# A minibinder against a polymorphic toxin type 44 domain

The target is a polymorphic toxin type 44 domain-containing protein from Enterobacterales.

Target sequence: MASVPTPGPGSIIIANNMREARRHGMSRNMATASTYYWFYQKVRNGGPWDYKKFDPYYAAFGNFNFGAAGTAAGIPANILLMGAGWAQGRAGTSKPGWGKWYEKPPYGDDPTDQRNIKEGIEYAIQNGY

Starting minibinder, 75 residues: MSFREIERRVLRVLTRLAKKRPEYEHIREMFEEMFREIPEAGEEIVKEFFRVLRRILSDSKDPDAREVIRLIEEL

Modelled complex:
């Protein structure tokens, strides 16, 4: 059973974010270009869903929210995971053992970040998204 | 048309689309990086991403989006 990470702003915030994401998105796996653009604006560095900017200890919550809200918006699970890896590479913070974003887990991303994203995806599915 | 030629044409049209519609710019960048880095032996990976791209573009009325779909469908 996936559970919302602590420390963080709490499970009510995840629930609100998933509802907002579904309103701007599509049913499961049906996200459109407008969905991806909207979602990027929310989760980008400095965006309103960049939770680590409020407190560095919120990184796990932020990754969980990325998975949960992304799923609620209709973005497929594999795209969320690979997209996080792509973003890691663009930030210059990927490591050689993490591979390429388009290949295999952890898709060029920190394995801990990937686990939190997966937990968020599972949480959204468990909650009916 | 060869798989690499389809890739080049898709990127050309997607670049035009992204100049008009900024929501496609990160998608364009991801595909450019893939086409550059994946050898011909990795065509199955690219085909998976083409399926995703087709879905993303399916609701667009833009002629460039329709052209990308047409190119992908030649595969």
């Amino acid at each position: 059973m996936a559970s919302v990470p602590t420390p963080g702003p709490g499970s009510i915030i995840i629930a609100n974010n998933m509802r907002e994401a579904r309103r701007h998105g599509m049913s499961r796996n049906m996200a459109t270009a407008s969905t991806y653009y909207w979602f990027y604006q929310k989760v980008r560095n400095g965006g309103p869903w960049d939770y680590k900017k409020f407190d560095p200890y919120y990184a796990a919550f932020g990754n969980f929210n990325f998975g949960a809200a992304g799923t609620a918006a209709g973005i497929p699970a594999n795209i969320l995971l690979m997209g996080a890896g792509w973003a890691q590479g663009r930030a210059g913070t990927s490591k050689p053992g993490w591979g390429k974003w388009y290949e295999k887990p952890p898709y060029g991303d920190d394995p801990t970040d990937q686990r939190n994203i997966k937990e968020g995806i599972e949480y959204a599915i468990q909650n009916g998204y | 048309m060869s798989f690499r030629e389809i890739e080049r044409r898709v990127l050309r049209v997607l670049t035009r689309l992204a100049k008009k519609r900024p929501e496609y710019e990160h998608i364009r960048e991801m595909f450019e990086e893939m086409f550059r880095e994946i050898p011909e032996a990795g065509e199955e990976i690219v085909k998976e991403f083409f399926r995703v791209l087709r879905r993303i573009l399916s609701d667009s009325k833009d002629p460039d989006a329709r052209e990308v779909i047409r190119l992908i469908e030649e595969l």

The site on the target is rich in aromatic side chains. Its helices contribute A33, Y36, Y37, Y40, I79, M82, W86 and R90, and its loops add M30, W101 and Y102. The binder meets this surface mainly with its second and third helices.

All structures and binding outcomes here are predictions, with no experimental measurement behind them. Each mutant carries one replacement and is compared with the baseline, the best design up to that point.

## 1. F49→V

The predicted outcome of F49→V is a loss of binding. In the starting design, F49 projects from helix 3 against the target's M82, W101 and Y102. The mutant yields no reliable bound arrangement, so its contacts are unknown. Valine is probably too small to fill the space of the ring, and F49 stays.

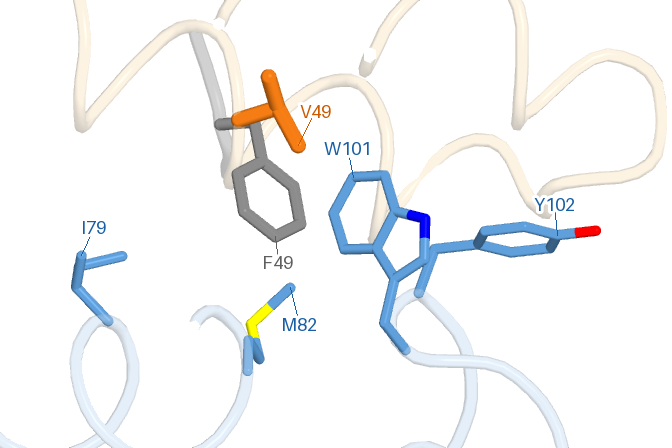
F49→V beside target I79, M82, W101 and Y102, with the old side chain gray, the new one orange and target residues blue. Each close-up shows one of several predicted models, with close polar atoms joined by dashes; the description keeps to bonds found in a majority of the models.

## 2. H26→F

With H26→F, the modelled interaction is greatly reinforced. Histidine, on helix 2, touches the target's Y40 and W86, whereas phenylalanine nestles among its Y36, Y37 and Y40. Nearby, binder I27 reaches target A33, and binder E33 takes over from E29 in the salt bridge to target R90. A nonpolar ring plausibly suits the tyrosine cluster better than a polar imidazole. This mutant becomes the baseline.

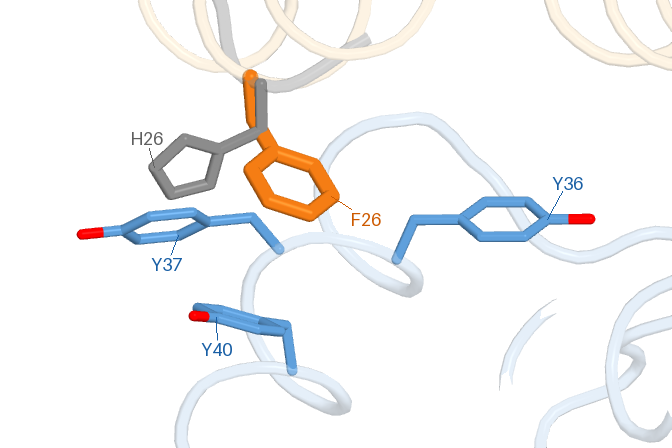
H26→F with target Y36, Y37 and Y40, the old binder superimposed on the new pose.

## 3. E37→D

Carrying E37→D, the computed complex appears less stable than the baseline. Binder E37, on helix 2, hydrogen-bonds to target W101. Aspartate instead rests against target Y102, which binder P39 no longer touches. The charge is conserved, so the likely shortcoming is a side chain one methylene too short. Glutamate is retained.

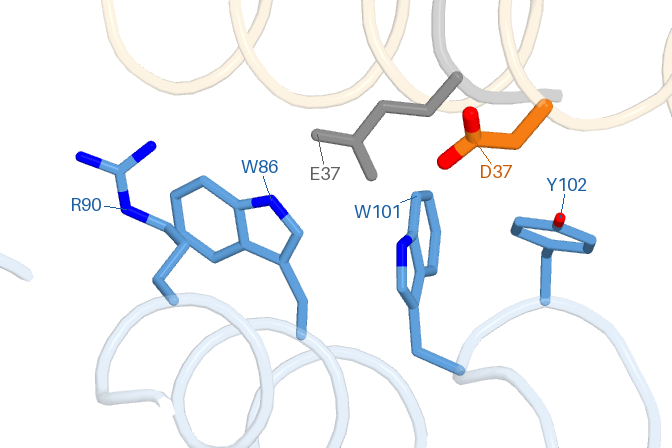
E37→D near target W86, R90, W101 and Y102.

## 4. E37→R

For the E37→R mutant, predicted binding deteriorates sharply. No dependable pose emerges to compare with the glutamate's hydrogen bond to target W101. Arginine cannot accept a bond from an indole NH, and it would bring positive charge near target R90. Either could account for the result, and the baseline stands.

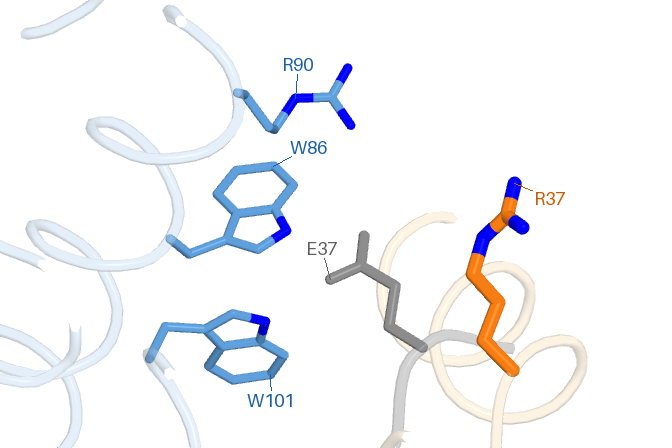
E37→R near target W86, R90 and W101, the mutant superimposed on the baseline's pose.

## 5. I38→L

In silico, the affinity of I38→L declines relative to the baseline. From the loop after helix 2, I38 touches both W101 and Y102 of the target, but leucine retains only Y102. The binder's E37 also loses its hydrogen bond to target W101, and its E33 the salt bridge to target R90. Since the isomers are similar in size, the position of the branch seems to matter. I38 stays.

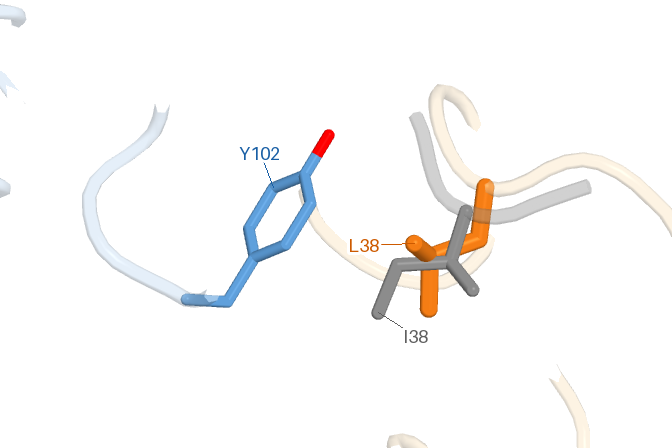
I38→L beside target Y102, the old binder superimposed on the new pose.

## 6. I45→V

The expected affinity of the I45→V mutant decreases. Either residue at this helix 3 position lies against target Y102, although in the mutant binder I27 parts from target A33. The contacts explain little, but removing a methyl group may loosen the fit. The replacement is dropped.

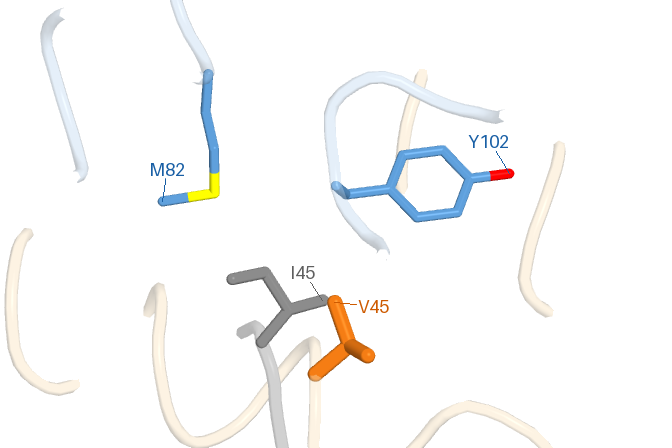
I45→V beside target M82 and Y102.

## 7. I45→S

The outcome of I45→S is weaker predicted binding. Serine exchanges isoleucine's nonpolar contact with target Y102 for a hydrogen bond to that residue's backbone. The binder shifts, and its F26 leaves target Y37 and Y40. The new bond apparently does not repay the lost packing, so isoleucine remains.

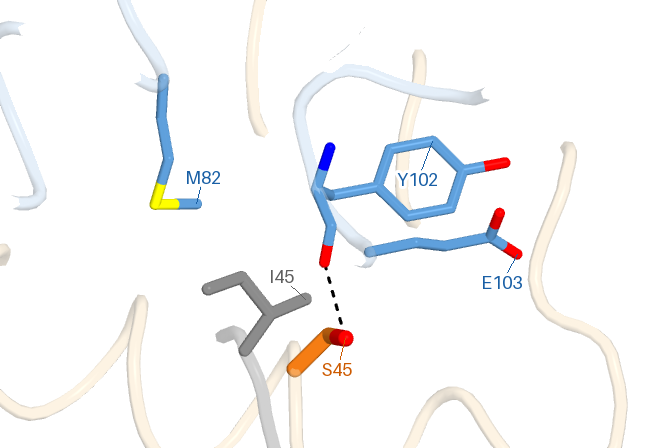
I45→S near target M82, Y102 and E103.

## 8. I69→V

With I69→V, the modelled interaction is severely undermined. Neither residue at this helix 4 position makes a lasting contact with the target, yet binder E37 loses its bond to target W101 and binder P39 leaves target Y102. The effect is presumably indirect, perhaps through packing within the binder. I69 is kept.

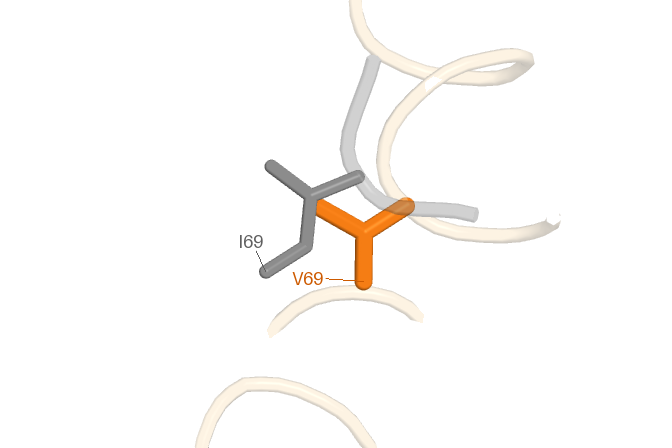
I69→V, with no target residue close enough to be drawn.

## 9. F26→W

Carrying F26→W, the predicted complex appears less stable than the baseline. Of the target's Y36, Y37 and Y40, which surround the phenylalanine, tryptophan touches only Y36. Binder I27 loses target A33, and the bond from binder E37 to target W101 disappears. The indole is probably too bulky to sit as the phenyl ring does, and F26 stays.

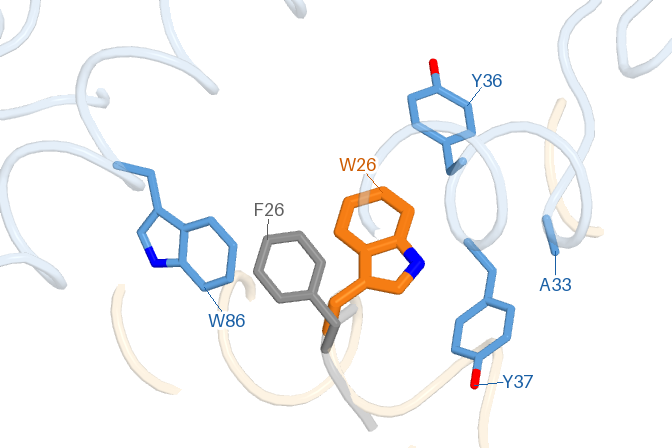
F26→W near target A33, Y36, Y37 and W86, the old binder superimposed on the new pose.

## 10. E37→A

For the E37→A mutant, computed binding deteriorates markedly. Alanine touches target Y102 but cannot hydrogen-bond to target W101. Binder E33 takes up that bond, while binder F26 loses target Y37 and Y40. This suggests that an acid at 37 helps to set the whole helix in place. The baseline is unchanged.

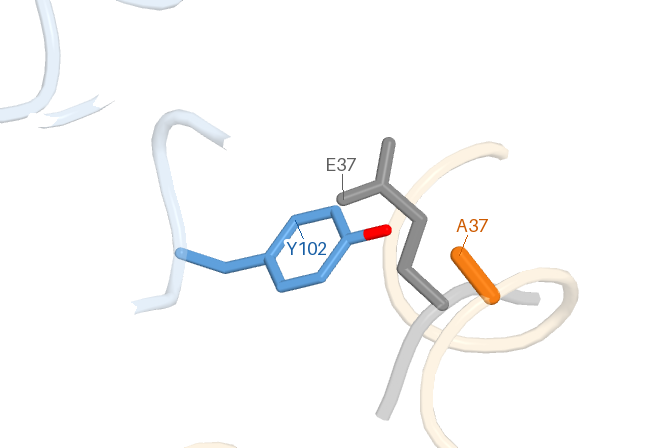
E37→A beside target Y102, the old binder superimposed on the new pose.

## 11. I45→F

In silico, the affinity of I45→F falls far below the baseline. Phenylalanine still meets target Y102, but the binder is displaced, and its E33 and E37 lose their polar links to target R90 and W101, respectively. With valine and serine also disfavored, the space seems to fit isoleucine closely, and that residue is retained.

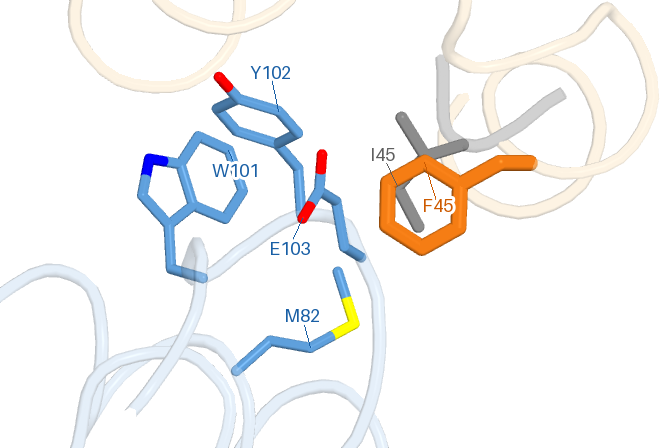
I45→F near target M82, W101, Y102 and E103.

## 12. E37→I

The predicted affinity of the E37→I mutant decreases steeply. Isoleucine replaces the hydrogen bond to target W101 with nonpolar contact to W101 and Y102, while binder I38 and P39 both lose that tyrosine. Even among aromatic neighbors, the position appears to need a carboxylate with sufficient reach. E37 stays.

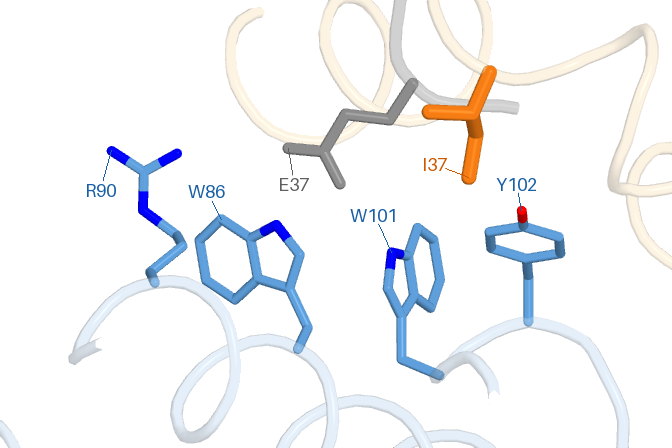
E37→I near target W86, R90, W101 and Y102.

## 13. F26→Q

The modelled outcome of F26→Q is a loss of binding. Glutamine gives up the target's Y36 and Y37 and lies against its Y40 and W86, as the original histidine does. Binder I27 again loses target A33. Both polar residues thus miss much of the tyrosine cluster, which supports the idea that it prefers a compact nonpolar ring. Phenylalanine is kept.

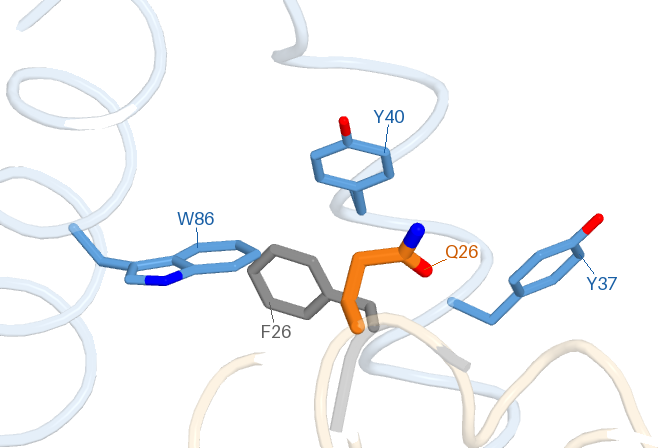
F26→Q near target Y37, Y40 and W86, the old binder superimposed on the new pose.

## 14. I27→L

With I27→L, the computed interaction is greatly weakened. Isoleucine, on helix 2, lies against target A33 and Y36, whereas leucine holds no persistent contact with the target. The adjacent F26 also loses target Y37 and Y40. The β-branched shape may seat this turn of the binder's helix, and I27 remains.

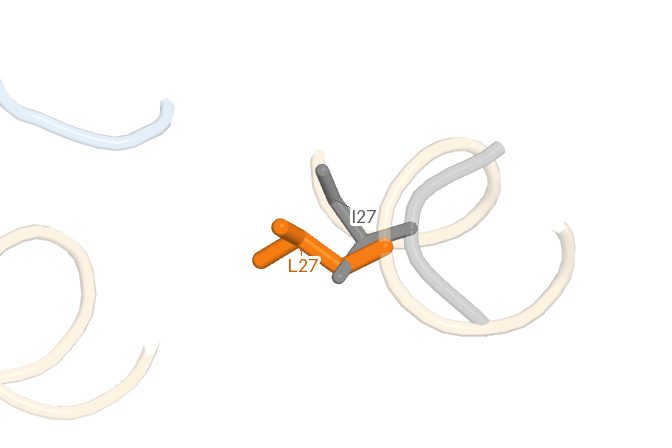
I27→L, with the old binder superimposed on the new pose and no target residue close enough to be drawn.

## 15. E23→Q

Carrying E23→Q, the predicted complex appears much less stable than the baseline. Glutamate, on helix 2, touches target A33 and S34, but glutamine moves to target Y37. Meanwhile binder F26 loses target Y37 and Y40, and binder I27 loses target A33. E23 forms no salt bridge to the target, so the contacts leave unclear why neutralizing it matters so much. The replacement is set aside.

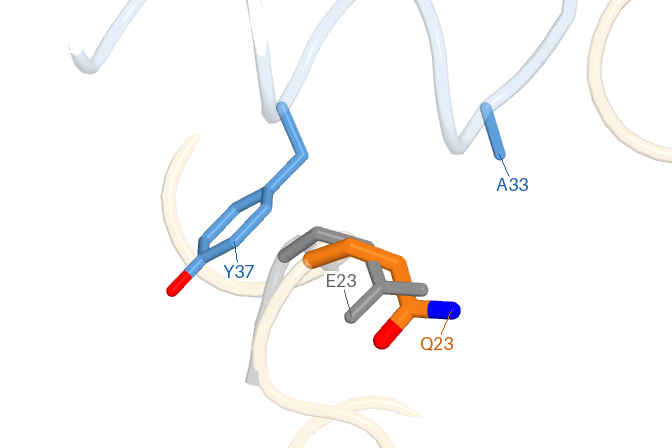
E23→Q near target A33 and Y37, the old binder superimposed on the new pose.

## 16. E32→R

For the E32→R mutant, predicted binding improves greatly. Position 32 lies on helix 2, and neither glutamate nor arginine there stays in contact with the target. Binder M34 newly touches target W86, which hardly explains so large an effect. The charge reversal may act indirectly on a helix that also carries E29 and E33. This mutant becomes the baseline.

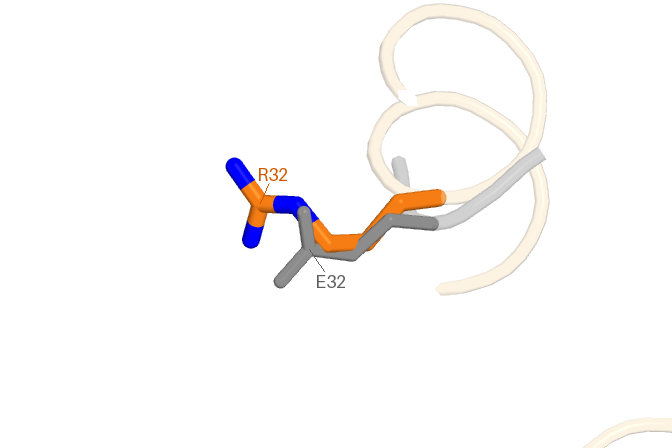
E32→R, with no target residue close enough to be drawn.

## The resulting design

The best design carries H26→F and E32→R. It is predicted to bind far better than the starting design, and its interface is modelled with confidence.

Final sequence: MSFREIERRVLRVLTRLAKKRPEYEFIREMFREMFREIPEAGEEIVKEFFRVLRRILSDSKDPDAREVIRLIEEL

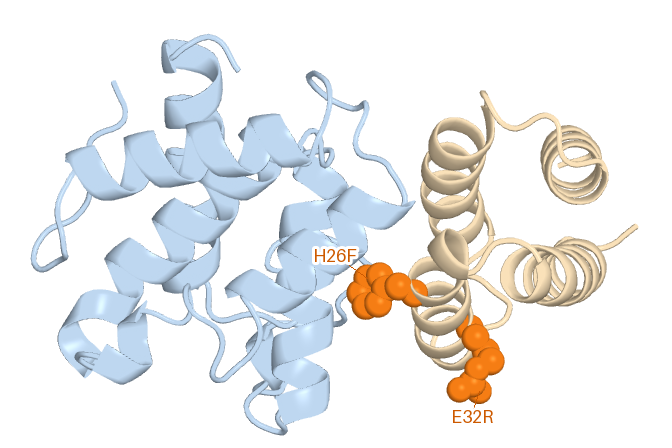
The final complex, with the target pale blue, the binder pale orange and the side chains that differ from the start shown as orange spheres.

## What the target wants from a binder

The predictions favor closely fitted nonpolar side chains on both aromatic patches of the target. At one, binder F26 lies among target Y36, Y37 and Y40, with binder I27 against target A33 and Y36. At the other, binder I38, I45 and F49 gather around target W101 and Y102, and F49 also reaches target I79 and M82.

The favored polar anchor is glutamate at binder position 37. In the final model it hydrogen-bonds to target W86 and W101 and joins binder E33 in pairing with target R90. The predictions also favor E23, R32 and I69 in the binder, for less evident reasons.

They disfavor polar or oversized residues at 26, a smaller or larger residue at 45, valine at 49 or 69, and leucine at 27 or 38. At 37, a shorter acid is predicted to weaken binding, and the uncharged or basic replacements tried weaken it much more.